The target was a segment, possibly a single domain, of the chromosome partition protein Smc from Trichococcus, with the sequence: MEELKARIELLKEQNPIKIQDLERKFGLLKFELQEAKKILERQEIALADVKGEWIKNDSEKNLAVLREEEQNLKIARMNYNAAVEKMDIMKTVVLLLS

Its binding site was a helical surface of aliphatic side chains interspersed with charged and polar ones. The starting design was a 70-residue minibinder: SKARRQASLARQMREAMAKGPSEKKFISSGIRQALAVFQAPPDDDSPEDLEEALEELKVTAFNALIFLLQ

Backbone model:
Amino acid sequence: MEELKARIELLKEQNPIKIQDLERKFGLLKFELQEAKKILERQEIALADVKGEWIKNDSEKNLAVLREEEQNLKIARMNYNAAVEKMDIMKTVVLLLS
Amino acid sequence: SKARRQASLARQMREAMAKGPSEKKFISSGIRQALAVFQAPPDDDSPEDLEEALEELKVTAFNALIFLLQ
């Protein structure tokens, strides 16, 4: 993360107009990745909690809650993986531009 | 030639971006290919052709990144 920011600053000195938009996009992408990571971690905890309740009391209500949280975790993983891929593509473009 | 491959990739990516968001997977693959072509050794290229094709590819890759981040 900090190495990528440093490379962006170097490119900014060489091509200021073209790199200004890249710097802004980097900030947005960094925020997206951080938020997706936080959501994923919270969903992992939420699933563990509802699985514990289902183990303690195997009811249809608790099973339905467990299934819902499994879907939420799947979505959170998809969103996190998408954000990681965007960051990887960003690193690739910065390397190409260097 | 390296220059020809770079120019061809740049054109393909520009055409795909003009088609719309459905092409995001192709554009993502295209950016990775752009780095691979950039890193390949030149083969029988004039320096002028290679420099022109590289600049075109760099501009296209930057625009492709913007396209993906929309």

Binder helix 2 lay along the target from E85 to L96, while helix 3 contacted both that region and target K25 and L29. All structures and binding effects were computed rather than measured, with each variant judged by its modelled interface. Each trial mutated the incumbent, the best design up to that point.

Trial 1, L35→G + L65→I, changed a helix 2 leucine lying against target T92 and L95 and a helix 3 leucine lying against target M90 and V93. Predicted binding was reduced, and the complex could not be modelled reliably. Glycine removes the side chain and tends to destabilize helices, but its share was not isolated.

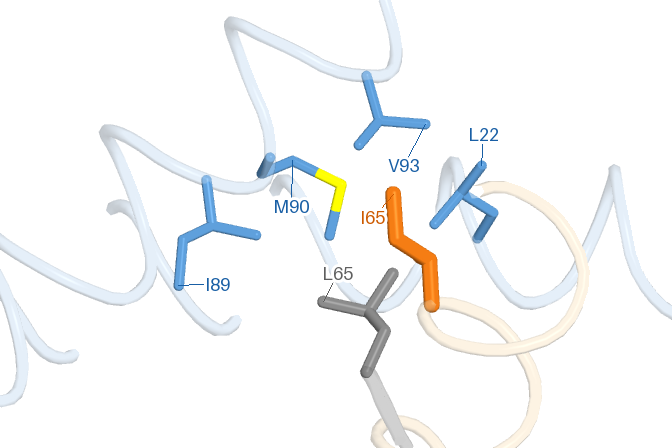
L65→I, with the old side chain in gray, the new one in orange, and target L22, I89, M90 and V93 in blue. Throughout, dashed lines are the polar contacts of just the one model drawn; the discussion ignores those that don't recur across predictions.

Trial 2 made L65→V alone, at the same contact with target M90 and V93. The variant was predicted to bind worse and had no dependable placement. The shorter, β-branched valine probably filled this hydrophobic patch less well.

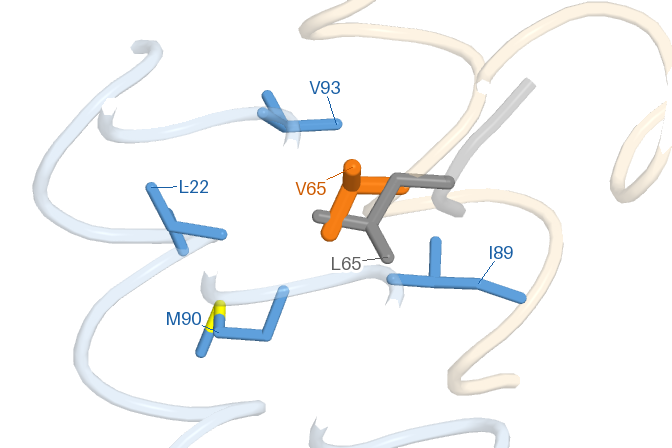
L65→V beside target L22, I89, M90 and V93.

In trial 3, F62→V + L69→K altered helix 3, where F62 grazed target K18, L22, V93 and L97, and L69 rested on target K25, L29 and K86. The pair was predicted to weaken binding and left the binding mode uncertain. A positive charge near target lysines, a smaller side chain at 62, or both may have been responsible.

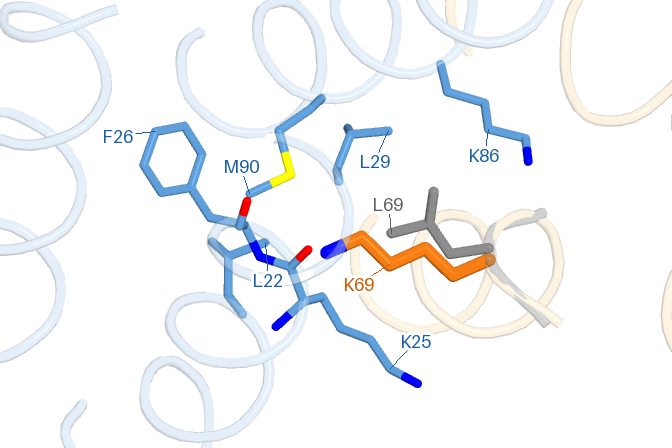
L69→K, overlaid on the earlier design's pose, near target K25, L29, K86 and M90.

Trial 4, V59→S, replaced a helix 3 valine that had no persistent target contact. Predicted binding was greatly improved, and the variant became the incumbent. The serine only brushed target K18, so direct contacts did not explain the gain. A small polar residue may have been easier to accommodate at this edge of the interface.

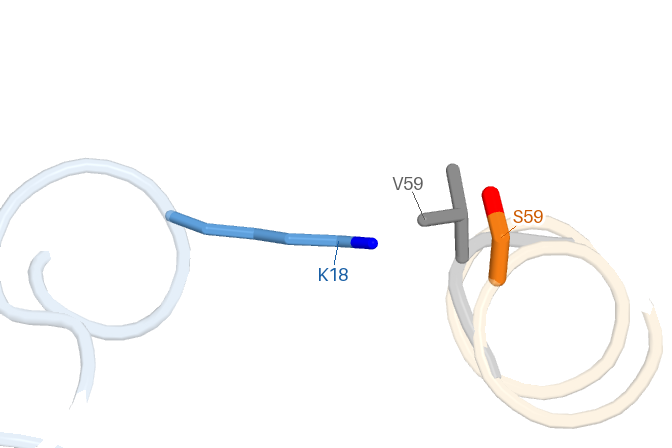
V59→S beside target K18.

Trial 5, F38→Y, added a hydroxyl to the helix 2 ring resting on target L96. Predicted binding was essentially unchanged, and the mutation was not kept. Tyrosine made the same contact, suggesting that the hydroxyl contributed little.

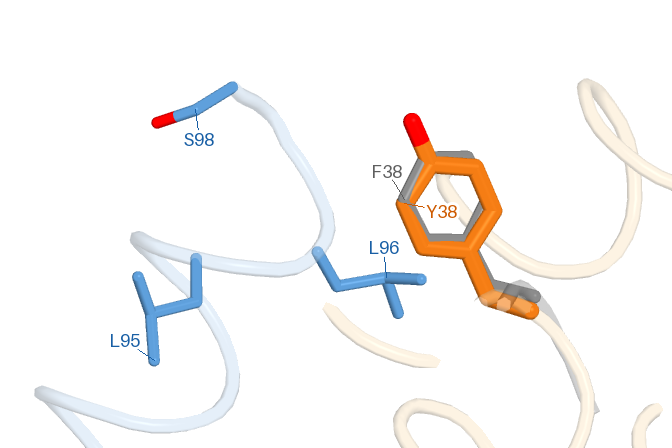
F38→Y beside target L95, L96 and S98.

Trial 6 combined K58→Q + L65→V on helix 3, where K58 touched target L97 and L65 now covered target I89, M90 and V93. The variant was predicted to bind much worse. Glutamine kept its contact and hydrogen-bonded to the backbone of target L96, but valine no longer reached target I89, and binder S28 lost its hydrogen bond to target E85. Valine had already been unfavorable alone, and removing the charge at 58 may have added to the cost.

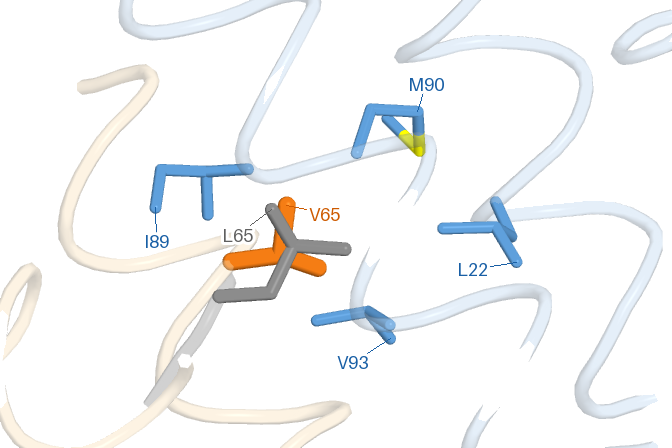
L65→V with target L22, I89, M90 and V93.

Trial 7, F62→Q + L69→D, replaced the ring against target K18 and the leucine against target K25 and K86. Predicted binding was sharply reduced, and no reliable arrangement emerged. Lysines offer hydrocarbon stems as well as charges, and the polar replacements may have given up packing against those stems.

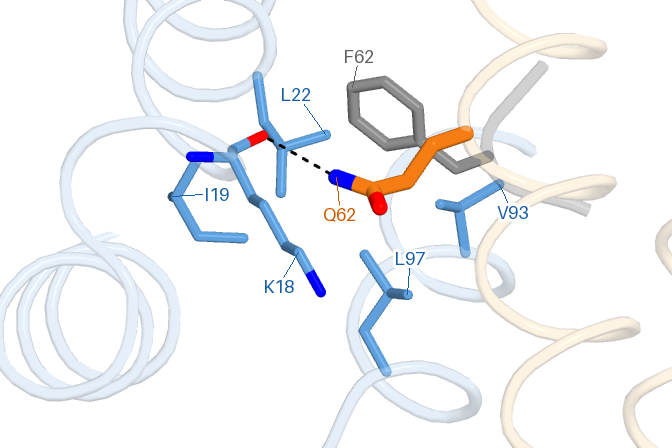
F62→Q among target K18, I19, L22, V93 and L97.

In trial 8, F38→A + I66→M changed the ring on target L96 and a helix 3 isoleucine on target K25. The pair was predicted to strengthen binding and was carried forward with S59. Alanine scarcely reached target L96, whereas methionine spanned target L22 and K25. Binder S28 also exchanged its hydrogen bond to target E85 for contact with target I89. Methionine's flexible reach plausibly helped, although neither mutation was tested alone.

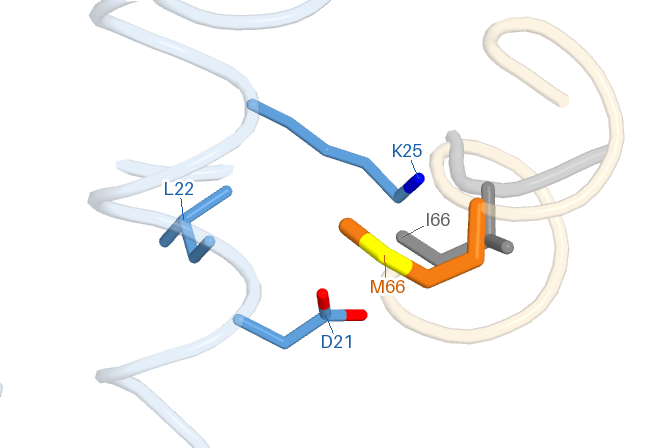
I66→M beside target D21, L22 and K25.

Trial 9, K58→R, exchanged the lysine now lying against target L96 and L97. Predicted binding stayed about the same, and lysine was retained. Arginine preserved both contacts and hydrogen-bonded to the backbone of target L96 and S98, while binder S28 left target I89. Competition from water at the target's chain end may have limited the value of the added bonds.

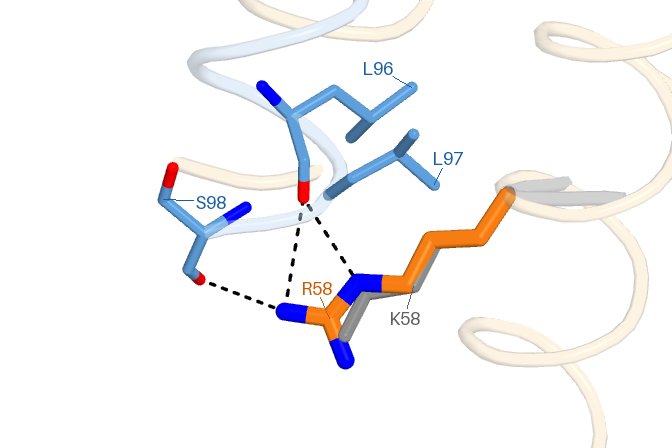
K58→R beside target L96, L97 and S98.

Trial 10, L68→D + L69→R, put charges near the end of helix 3, where L68 skimmed target I89 and L69 met target K25 and K86. The variant was predicted to bind far worse. The binder shifted: aspartate only grazed target K25, arginine found no lasting partner, and binder L65 lost target I89. Lost hydrophobic packing and repulsion between arginine and the target lysines were both plausible causes.

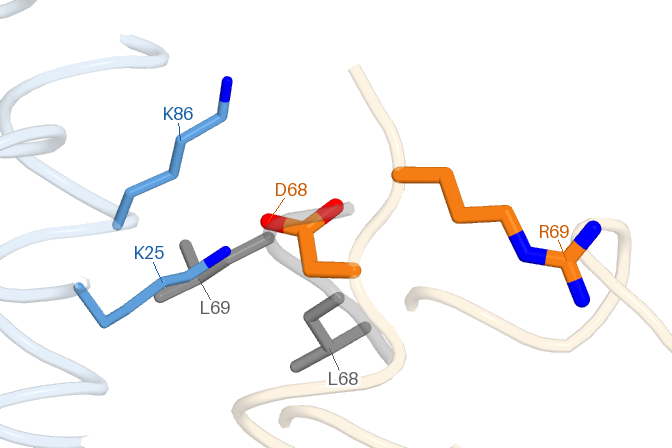
L68→D + L69→R near target K25 and K86, with the old binder overlaid on the new pose.

Trial 11, R32→V, removed a helix 2 arginine that formed salt bridges with target E85 and D88 and leaned on target I89. Predicted binding was little changed, and the incumbent stood. Valine made only glancing contact with target I89 and T92, so the salt bridges appeared dispensable, perhaps because their attraction barely repaid the cost of shedding water.

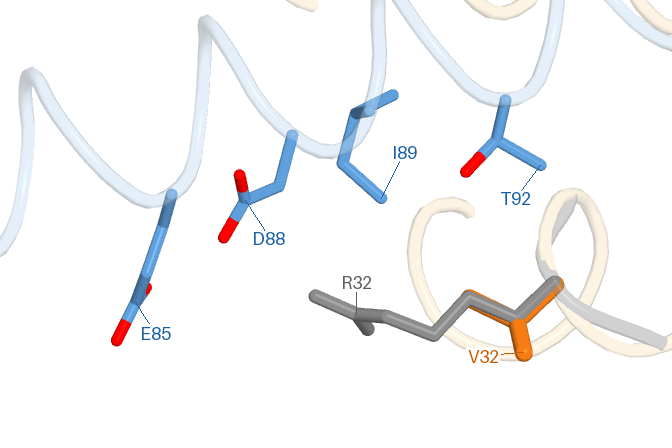
R32→V near target E85, D88, I89 and T92.

In trial 12, L35→Y + L65→F enlarged the leucine on target T92, L95 and L96 and the leucine on target I89, M90 and V93. The pair was predicted to weaken binding. Both rings kept those contacts, phenylalanine added target L22 and L29, and binder F62, M66 and L69 each gained a neighbor. The wider contact did not explain the loss, though the rings may have fitted less comfortably.

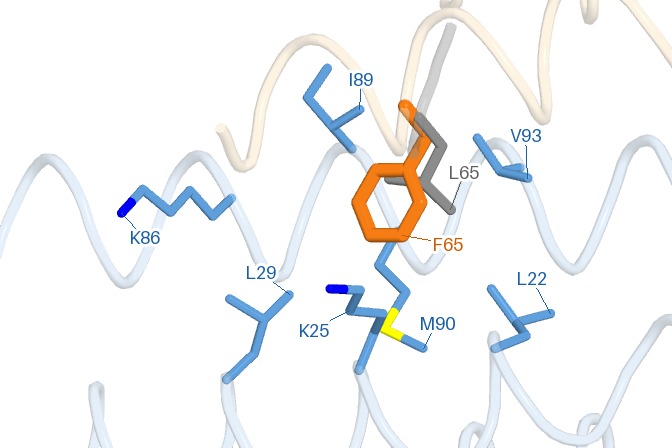
L65→F among target L22, L29, I89, M90 and V93.

Trial 13, K58→D, reversed the charge beside target L96 and L97. Predicted binding was greatly reduced, and the binder could not be placed with confidence. Since arginine was tolerated, this position probably favored a long, positive side chain, whereas aspartate is short and could be repelled by the nearby target C-terminus.

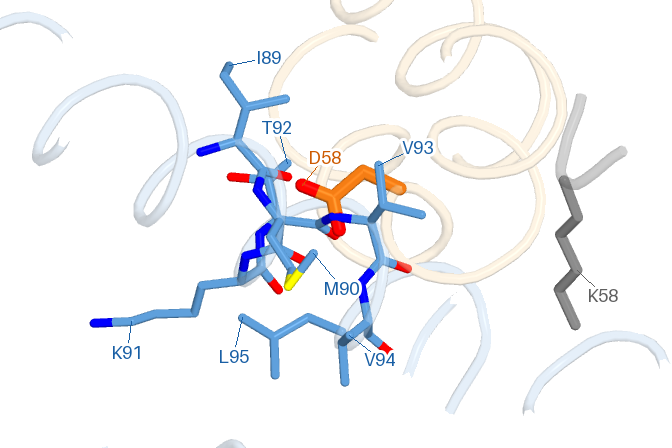
K58→D, overlaid on the earlier design's pose, with target residues I89 through L95.

Trial 14, I31→F + L65→M, changed the helix 2 isoleucine on target I89, T92 and V93 and the leucine on target I89, M90 and V93. The variant was predicted to bind worse. Those contacts persisted, methionine reached target L22, and binder L69 gained target L29. However, binder S28 and R32 lost target I89, and the salt bridge to target E85 disappeared. The larger ring may have displaced helix 2, but the two effects were not separated.

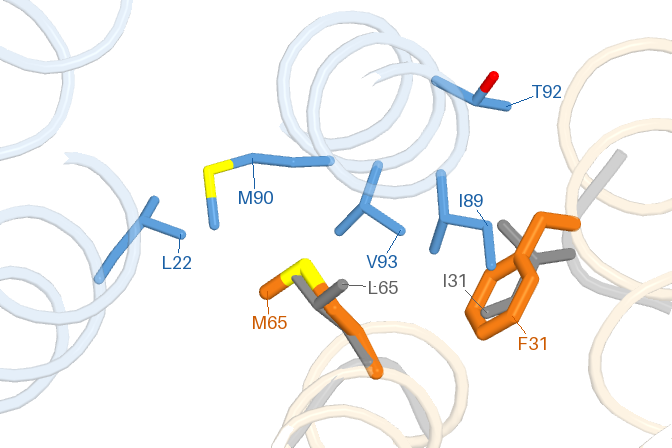
I31→F + L65→M with target L22, I89, M90, T92 and V93.

Trial 15, M66→Y, replaced the methionine across target L22 and K25. Predicted binding was reduced. Tyrosine lay against target D21 and K25 and hydrogen-bonded to D21 and the L22 backbone, while binder S28 returned from target I89 to E85. The new polar bonds apparently did not compensate for the lost nonpolar packing on target L22.

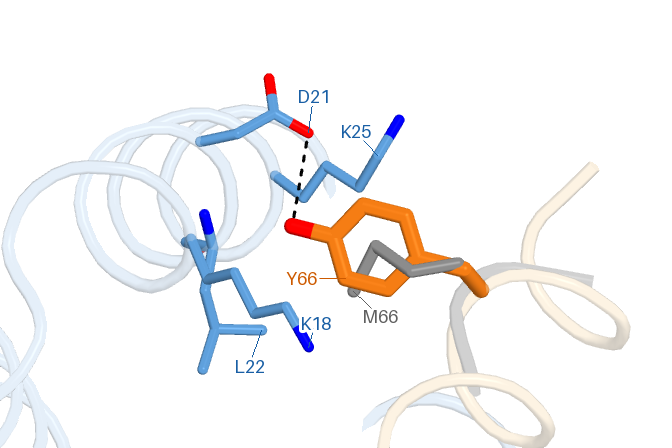
M66→Y beside target K18, D21, L22 and K25.

In trial 16, L35→A + L57→H altered the leucine covering target T92, L95 and L96 and a helix 3 leucine that just reached target L96. The pair was predicted to weaken binding. Histidine settled against target L96, but alanine retained only a light touch on target T92. Loss of the L35 packing was the likelier cause, though it was not isolated.

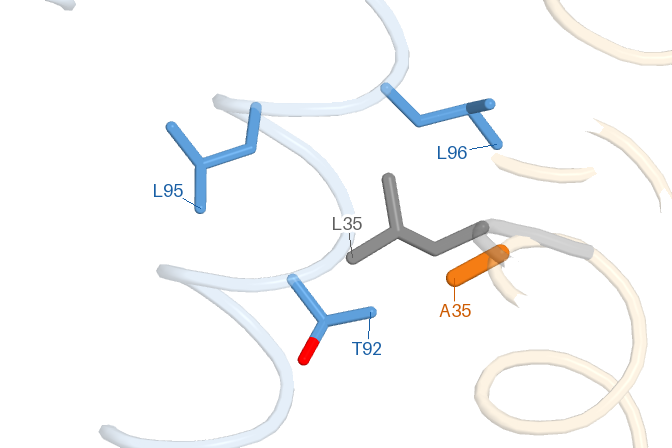
L35→A beside target T92, L95 and L96.

Trial 17, L69→N, substituted a polar residue of similar size for the leucine on target K25 and K86. The variant was predicted to bind worse. Asparagine held only target K25, and binder S28 and L65 both lost target I89. This single mutation suggested that nonpolar packing mattered here despite the charged surroundings.

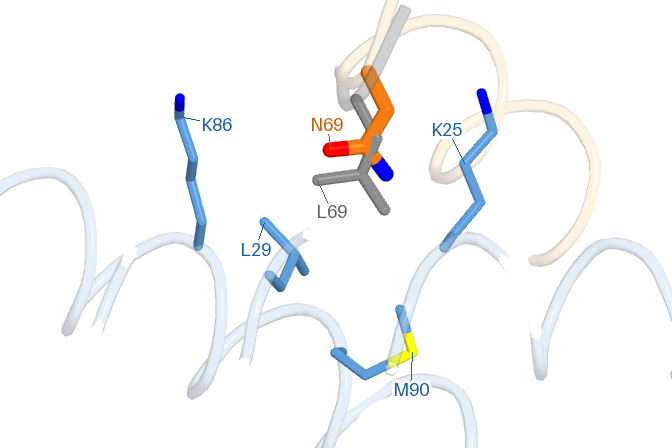
L69→N near target K25, L29, K86 and M90.

Trial 18, A34→Y + L69→F, enlarged a helix 2 alanine that grazed target L96 and the leucine on target K25 and K86. Predicted binding was strongly reduced. Tyrosine rested on target L96 and phenylalanine added target L29 and M90. Helix 3 gained other contacts, while binder S28 and R32 lost target I89. The added bulk may have reseated the binder unfavorably, but the contacts did not account for so large a decline.

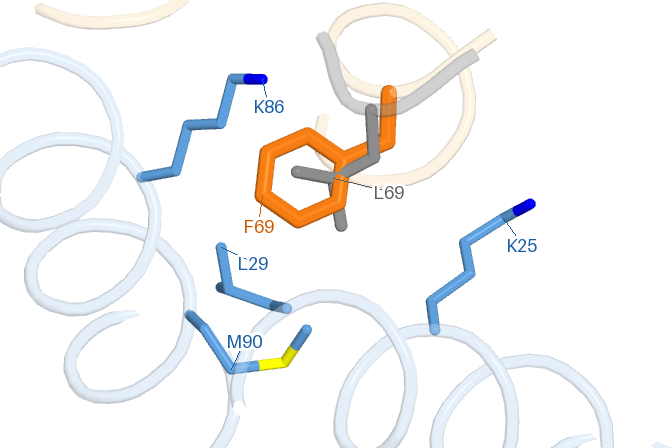
L69→F near target K25, L29, K86 and M90.

The best design came from trial 8 and carried F38→A + V59→S + I66→M. It was predicted to bind far better than the start, with a confidently modelled interface, and had the sequence: SKARRQASLARQMREAMAKGPSEKKFISSGIRQALAVAQAPPDDDSPEDLEEALEELKSTAFNALMFLLQ

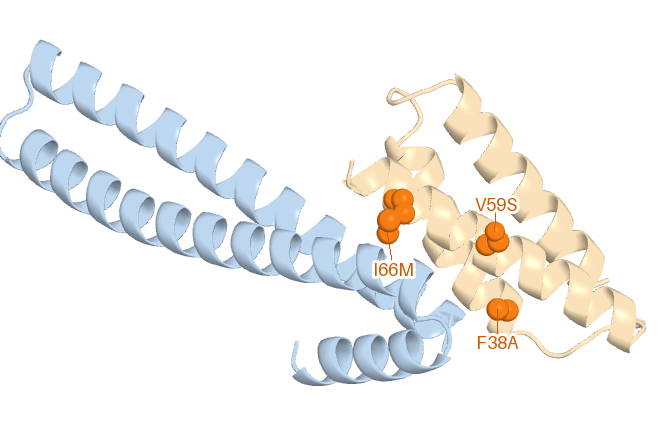
The final complex, with the target in pale blue, the binder in pale orange, and the side chains of F38→A + V59→S + I66→M as orange spheres.

Overall, the predictions favored a core of medium-sized aliphatic binder residues: I31 on target I89, T92 and V93; L35 on target T92, L95 and L96; L65 on target I89, M90 and V93; and L69 against target K25 and K86. Single mutations supported leucine at 65 and 69, whereas the evidence for 31 and 35 came only from pairs. Around this core, they favored a long, positive side chain at binder position 58, serine at 59 and flexible methionine at 66, across target L22 and K25. Binder F62 remained on target K18 but was never varied alone, and neither the ring at 38 nor the salt bridges from 32 appeared necessary. The predictions disfavored valine at 65, aspartate at 58, tyrosine at 66 and every variant with a polar or charged residue at 69. Pairs that truncated L35 or added aromatic rings to the core were also predicted to bind worse, even when the rings touched more of the target.